Biochemist: What surface does the binder cover on our target, the PaaX-like transcriptional repressor's central Cas2-like domain-containing protein from the Parcubacteria group? The binder is a 69-residue minibinder.

Target sequence: MNKRSSQPLTKVILALIRDLGESVVDFGKLWSAIASRYGSAYGRGGRGYVAELKKIHNQAELRRKLSELQRRKYIDIHRVGNKFSLELTEKGRSYNQARTWRESLPHRKGWFTVVVFDIPEQMSVERRLWRKMLKVGGFKKLQQSVWVSQLNSYDVVANFIRSAKVGKWVNVYQATDFLISPK

Starting binder: SKELIEKIIDLVSDIFDLNKELIEKTFNEAAKRNGGSSDEEDERFDEFEEEMFQLIDDVLKLLEEIKNA

Predicted structure:
């Protein structure tokens, strides 16, 4: 089981945990909540999203996926008797934020959302998280500290930059007329 | 036996956690010594980290399959 095959499932689980808050659940309840979301996800995620949700065949597979997310520091799992409570870490919340960028509609041909940043070298943890968010958000590296996406994510990325108060180091543009077209 | 496989799963997980912690500490200490880290260094670390996660996920999945066989 590799990262590529579990990306849609990661999205569903982390979004669900955000919505559950600090509710205490058992695996049956959690599994039912995941399954019920594929109905609403049909309009948002298409066939690949629904197919990934159907990969959970039993509670053991769900437990394994939760353990993977905990190991990667996306979530914390707290045991409460025969039930558990799930929390998003900052990494998990950042993943959910960046997923909203990837869900943006495409720009028209020749237009891109461009992110540039100059984060100080002393802030390596923040810089690494930012790059992970850009990758999750559908951006590809064009050159050092310049990332591009064909998705029309300008507004949602701009809102994040303002709310996180990182505009000192990070900017976002809508851009066209590249001499060398980004790929 | 299931009990032996579960012990192996725990040991493999613990070894992974220790190695991951050491590697992060080593990277961060080198970055601090150099006044930060470059984009290339961050990208190499992120790629290595993802490879580590892919390996441990595969190993643990196989051990679970053996346990439940």
């Amino acid at each position: 089981m590799n990262k590529r095959s579990s990306q849609p499932l990661t999205k569903v689980i982390l979004a669900l945990i955000r919505d559950l808050g600090e509710s205490v659940v058992d695996f049956g309840k959690l599994w039912s909540a995941i399954a019920s979301r594929y109905g609403s996800a049909y309009g948002r995620g298409g066939r690949g999203y629904v197919a990934e949700l159907k990969k959970i065949h039993n509670q053991a597979e769900l437990r394994r996926k939760l353990s993977e997310l905990q190991r990667r520091k996306y979530i914390d799992i707290h045991r409460v008797g025969n039930k558990f409570s799930l929390e998003l870490t900052e990494k998990g919340r950042s993943y959910n934020q960046a997923r909203t960028w990837r869900e943006s509609l495409p720009h028209r041909k020749g237009w891109f959302t461009v992110v540039v940043f100059d984060i100080p070298e002393q802030m390596s943890v923040e810089r690494r998280l930012w790059r992970k968010m850009l990758k999750v958000g559908g951006f590809k590296k064009l050159q050092q500290s310049v990332w591009v996406s064909q998705l029309n994510s300008y507004d949602v990325v701009a809102n994040f930059i303002r709310s996180a108060k990182v505009g000192k180091w990070v900017n976002v543009y809508q851009a066209t007329d590249f001499l060398i077209s980004p790929k | 036996s299931k009990e032996l496989i579960e012990k192996i799963i725990d040991l493999v997980s613990d070894i992974f956690d220790l190695n991951k912690e050491l590697i992060e500490k080593t990277f961060n200490e080198a970055a601090k010594r150099n006044g930060g880290s470059s984009d290339e260094e961050d990208e190499r670390f992120d790629e290595f980290e993802e490879e580590m996660f892919q390996l441990i996920d595969d190993v643990l999945k196989l051990l679970e399959e053996i346990k439940n066989a």

Structural biologist: A largely helical surface rich in arginine and lysine. The binder's two helices and connecting loop span a target patch around R64, E68, R71 and R72, and another around R127, R128, R131 and K132. Every structure here, and every gain, loss or neutral effect, is a computed estimate rather than a measurement.

Biochemist: Binder E64, on the second helix, only grazes target R64. If I introduce E64R, does binding go down?

Structural biologist: Yes, it is predicted to drop. The new arginine lies against target R64 and near target R71, so repulsion is the likely cause.

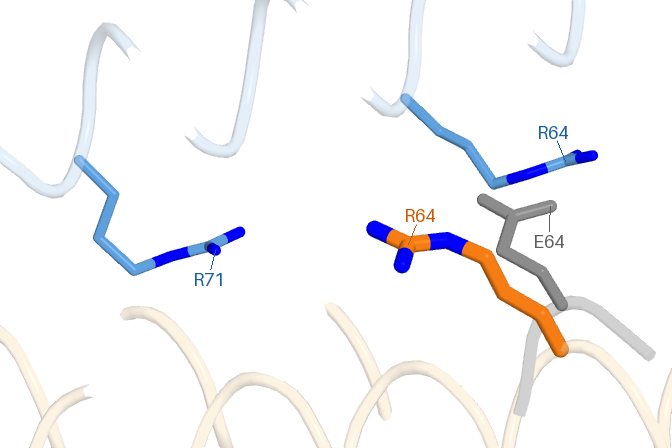
E64R beside target R64 and R71, with the old side chain gray, the new one orange and target residues blue. In every panel, a dashed line is a polar contact in that particular model; the text goes by what most predictions agree on, which may be fewer bonds.

Biochemist: Binder D39, early in that helix, forms a salt bridge with target R131, rests on Q144 and hydrogen-bonds to S145. Could D39E cost some grip?

Structural biologist: No, the predicted grip stays about the same. The longer glutamate loses the bridge but still touches R131 and keeps the other contacts, which may suffice. We keep the starting design.

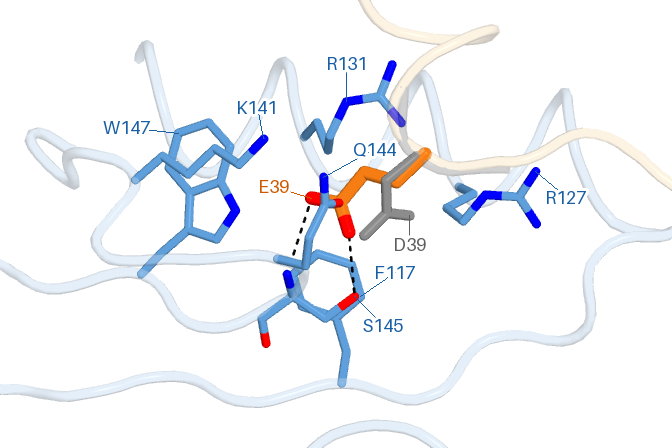
D39E among target R127, R131, Q144 and S145.

Biochemist: Next door, binder E40 just brushes target Q144. Gain, loss or no change from E40F?

Structural biologist: A predicted loss, with no reliable placement of the binder. So slight a contact doesn't explain it, though losing an acid near a basic surface might.

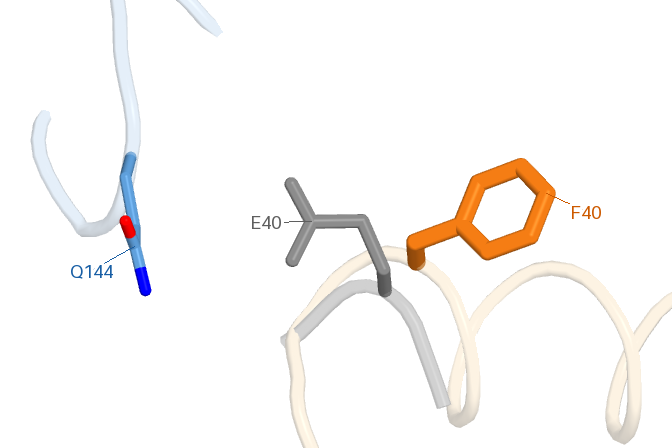
E40F near target Q144.

Biochemist: Binder D42 bridges to target R127 and R131 and lies against R128. Evaluate D42K: better binder, worse or equivalent?

Structural biologist: Far worse in the prediction, and the binding position becomes uncertain. Lysine presumably turns attraction to those arginines into repulsion.

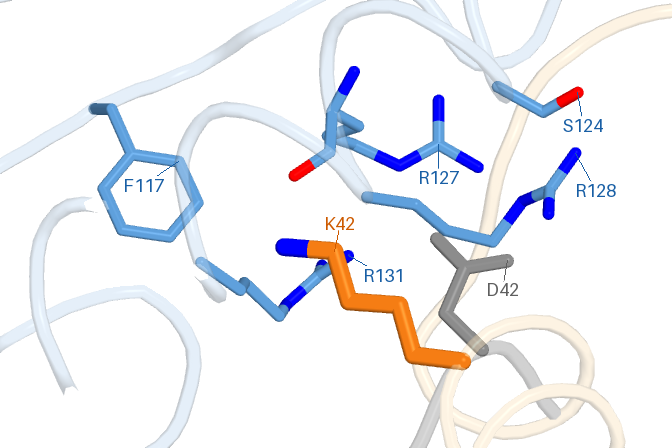
D42K laid onto the earlier design's pose, with target R127, R128 and R131.

Biochemist: In the binder, first-helix F27 rests on target R128, loop residue S37 hydrogen-bonds to target E121 and R127, and second-helix I56 grazes target R71. Does F27Y+S37A+I56K improve or worsen binding?

Structural biologist: It worsens predicted binding. No trustworthy complex emerges, and I can't separate the substitutions. The starting design is still the best design so far.

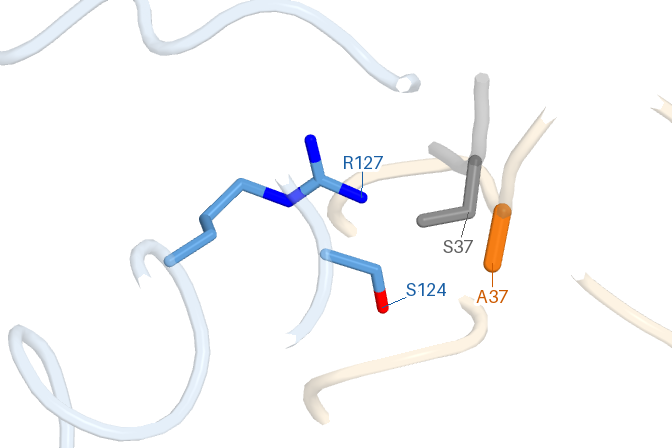
S37A with target S124 and R127.

Biochemist: Binder K20, on the first helix, has no steady target contact, while S37 and I56 sit as before. If I introduce K20W+S37A+I56K, does binding go down?

Structural biologist: No, predicted binding rises greatly, making this the best design so far. Binder W20 lies against target R72, K56 pairs with target E68, and A37 only skims the target. The binder shifts: its F16 and F53 leave target R71, while its E6, I9 and D10 engage target R64. An aromatic ring suits arginine's flat, charged end, and lysine suits an acidic spot. The contrast with the previous round suggests that adding W20, keeping F27, or both matter.

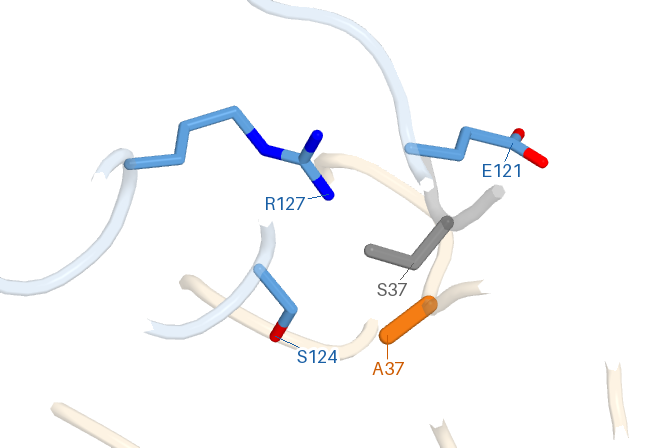
S37A with target E121, S124 and R127.

Biochemist: In this new design, L18 grazes target R71, E47 has no regular partner, and F53 rests on target E68 and R72. Could L18F+E47R+F53M cost some grip?

Structural biologist: Yes, the modelled grip loosens. All three positions keep much the same contacts, so these don't explain it. Losing the ring beside target R72 or adding positive charge could contribute.

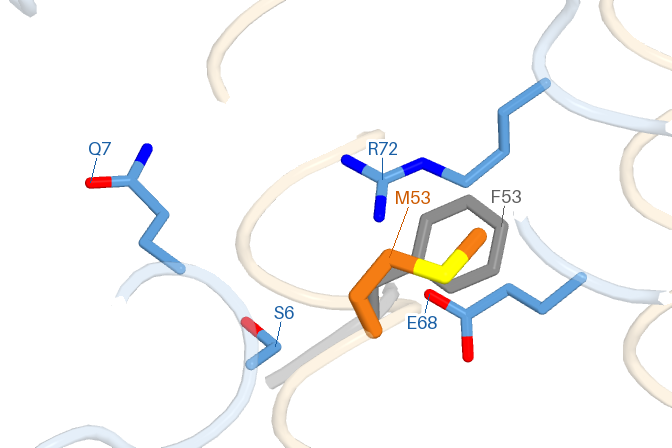
F53M with target E68 and R72.

Biochemist: Since the shift, binder D42 lies against target R128 and R131 without its salt bridges. Gain, loss or no change from D42T?

Structural biologist: A predicted gain, and we carry it forward. Threonine touches the same arginines. Binder D46 now pairs with target R128 as F27 and N28 let go of it, and binder E21 and S13 reach target K73 and R64. Perhaps an acid without a bridge offers little here, and a small neutral residue lets its neighbours settle better.

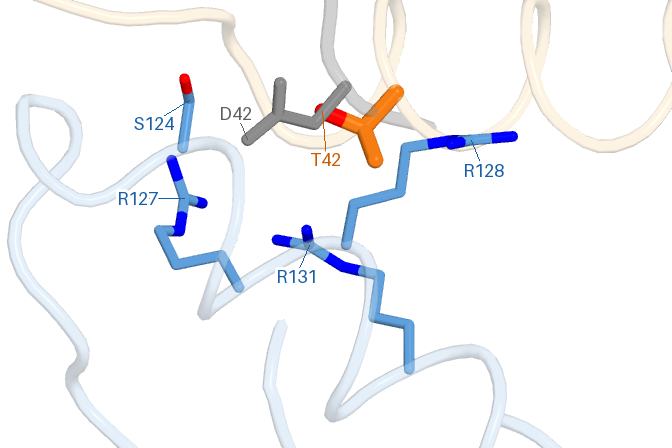
D42T with target R127, R128 and R131.

Biochemist: Binder K56 forms that salt bridge with target E68. Evaluate K56V: better, worse or equivalent?

Structural biologist: Far worse, as computed. Valine merely grazes target R71, and the binder shifts, returning its F16 to R71 and pulling E6, I9 and D10 off target R64. The original isoleucine sat similarly, so the lysine's bridge probably helps hold the favored position.

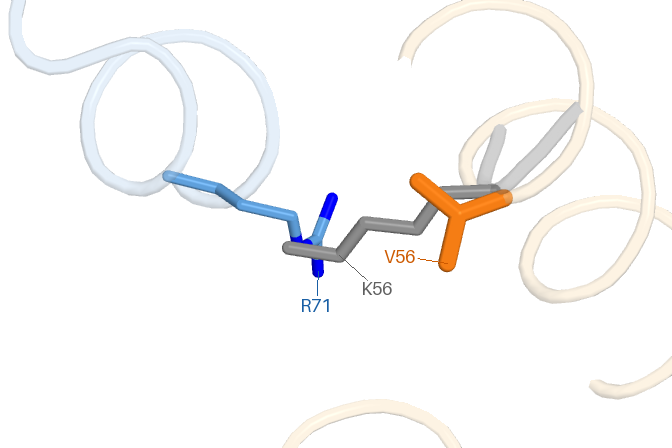
K56V near target R71, with the old binder laid onto the new pose.

Biochemist: Binder W20 rests on target R72, A37 makes a backbone hydrogen bond to target R127, and T42 touches target R128 and R131. Does W20K+A37S+T42D improve or worsen binding?

Structural biologist: It sharply worsens predicted binding, leaving no dependable arrangement. This variant is the starting design with only I56K, so that lysine apparently needs help from at least one of the other substitutions.

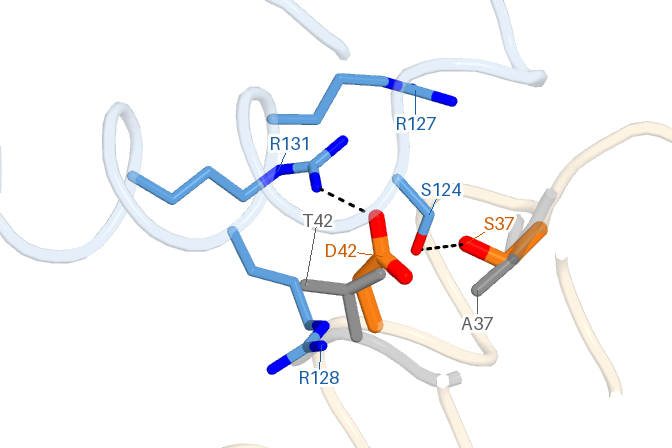
T42D and A37S with target S124, R127, R128 and R131.

Biochemist: Binder I9 sits against target R64, while N28 brushes target V125 and S38 brushes target E121 and R127. If I introduce I9D+N28I+S38W, does binding go down?

Structural biologist: Yes, the prediction drops steeply and the placement is uncertain. Aspartate may lose isoleucine's nonpolar contact along the arginine, or tryptophan may crowd the loop, but neither is tested alone.

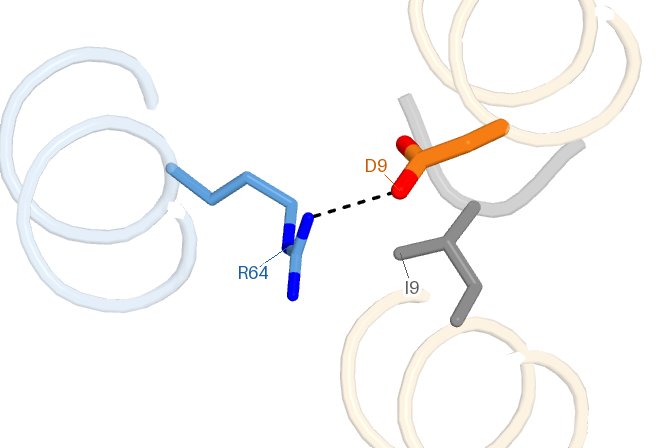
I9D with target R64.

Biochemist: On the binder's second helix, D46 pairs with target R128, E49 with target R72, R128 and K132, and Q54 touches target R4. Could D46Y+E49Y+Q54A cost some grip?

Structural biologist: Yes, the predicted grip loosens greatly, with no convincing complex. Removing acids from the middle of a basic cluster is the likeliest reason, though Q54A could contribute.

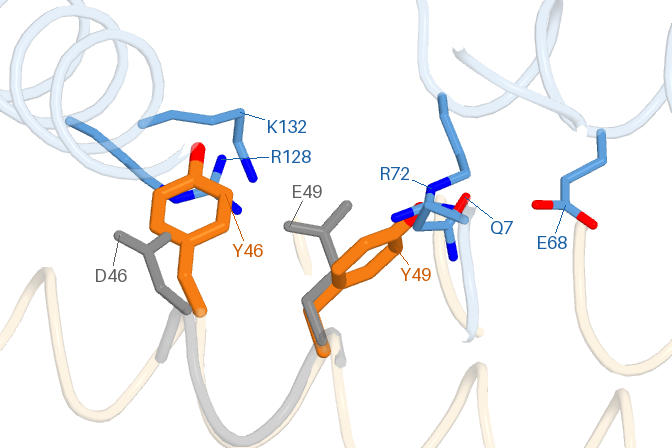
E49Y and D46Y laid onto the earlier design's pose, with target R72, R128 and K132.

Biochemist: Binder E24 bridges to target K91 and R128, and G36 skims the target around Q122. Binder E64 now bridges to target R64, close to target E61. Gain, loss or no change from E24N+G36N+E64D?

Structural biologist: Essentially no predicted change, so the best design so far stands. The bridges from binder positions 24 and 64 disappear, but binder D39 and T42 gain hydrogen bonds to target R131, which may compensate.

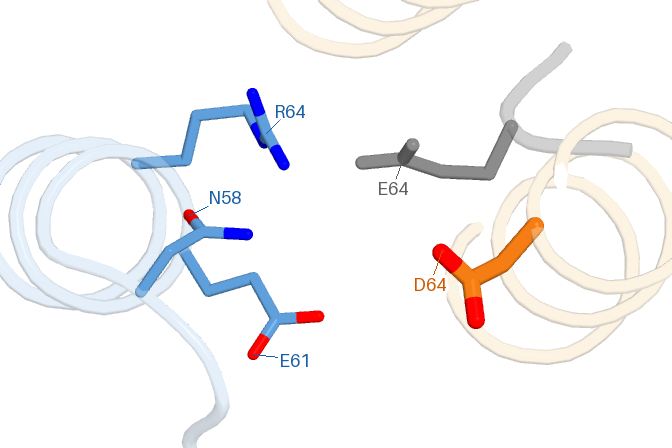
E64D with target N58, E61 and R64.

Biochemist: Binder W20 and E49 both contact target R72, with E49 also bridging to R128 and K132, while binder K67 grazes target N58. Evaluate W20F+E49Q+K67L: better, worse or equivalent?

Structural biologist: Far worse by prediction, and the binder can't be placed reliably. A smaller ring and a neutralized acid could both weaken the hold on R72, but I can't divide the effect among the three.

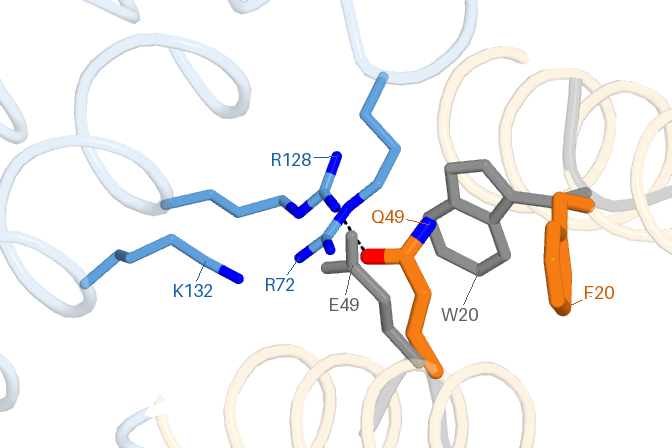
E49Q and W20F with target R72, R128 and K132.

Biochemist: Take binder K67 alone, near the chain's end and hardly touching target N58. Does K67Y improve or worsen binding?

Structural biologist: Neither; the prediction looks neutral, and we keep lysine. Tyrosine finds no steady partner, suggesting a peripheral position. Binder W20 also loses its contact with target R72, so that particular contact may not be essential.

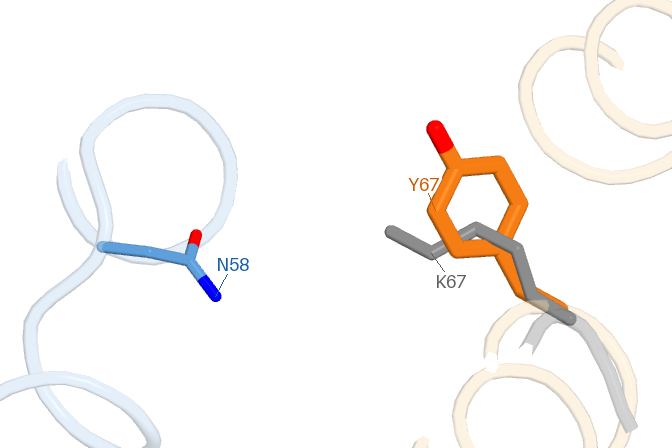
K67Y near target N58.

Biochemist: Binder E21 bridges to target R71 and K73, G36 skims target E121, and D39 pairs with target R127 and hydrogen-bonds to Q144. If I introduce E21K+G36H+D39Y, does binding go down?

Structural biologist: Yes, it is expected to drop. Binder K21 puts positive charge near target R71, H36 lies against target E121, and Y39 rests on target R127 without a bridge. The lost charge pairs plausibly outweigh the added contacts.

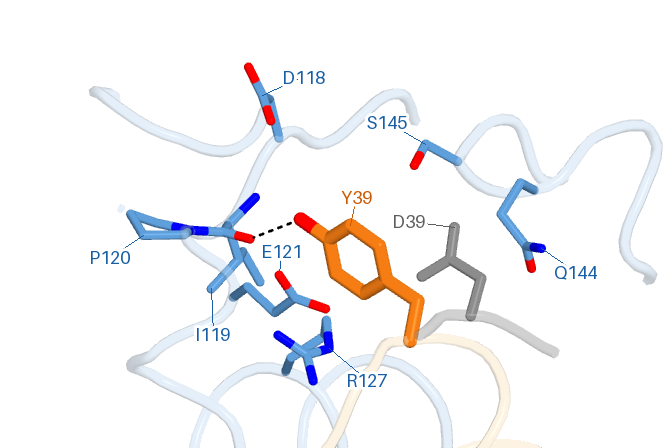
D39Y with target E121, R127, Q144 and S145.

Biochemist: Binder G35 brushes target E121 and Q122, T42 touches target R128 and R131, and E43 pairs with target K141. Could G35N+T42W+E43D cost some grip?

Structural biologist: No, the computed grip stays about as before. Binder N35 has no steady partner, W42 rests on target R128, and D43 switches to target R131 and K135. In this combination, position 42 seems to tolerate a large neutral residue, and the acid finds other partners.

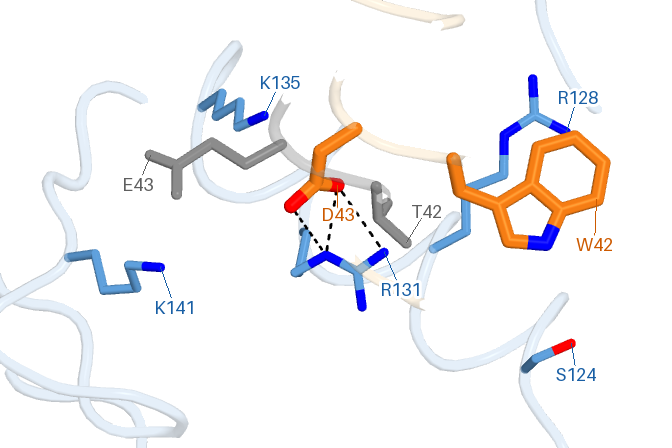
T42W and E43D with target R128, R131, K135 and K141.

Biochemist: Which design is best overall?

Structural biologist: The one from round eight, carrying K20W+S37A+D42T+I56K. It is predicted to bind far better than the start, with a confidently modelled interface.

Its sequence: SKELIEKIIDLVSDIFDLNWELIEKTFNEAAKRNGGASDEETERFDEFEEEMFQLKDDVLKLLEEIKNA

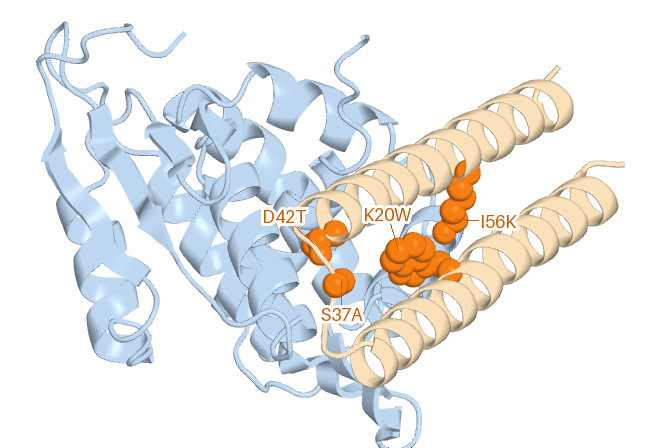
The whole final complex, with the target pale blue, the binder pale orange and side chains that differ from the start as orange spheres.

Biochemist: So what does this target want from a binder?

Structural biologist: The predictions favor an acidic face with one well-placed positive charge, binder K56 opposite target E68. They also favor a neutral residue at binder position 42, against target R128 and R131, with threonine doing best. Those two choices have single substitutions behind them.

The rest comes from modelled contacts and grouped substitutions, so it is less certain. Binder acids E21, D39, D46 and E49 meet the target's arginines and lysines, with E49 linking the two patches. Aromatic W20 and F53 lie against target R72, small A37 sits in the loop, and binder E6, I9 and D10 gather around target R64. Binder position 67 looks tolerant.

The predictions argue against positive charge at binder positions 42 and 64, and probably 21, against a branched nonpolar residue in place of K56, and against trading acids for aromatic rings at 40 and probably at 39, 46 and 49.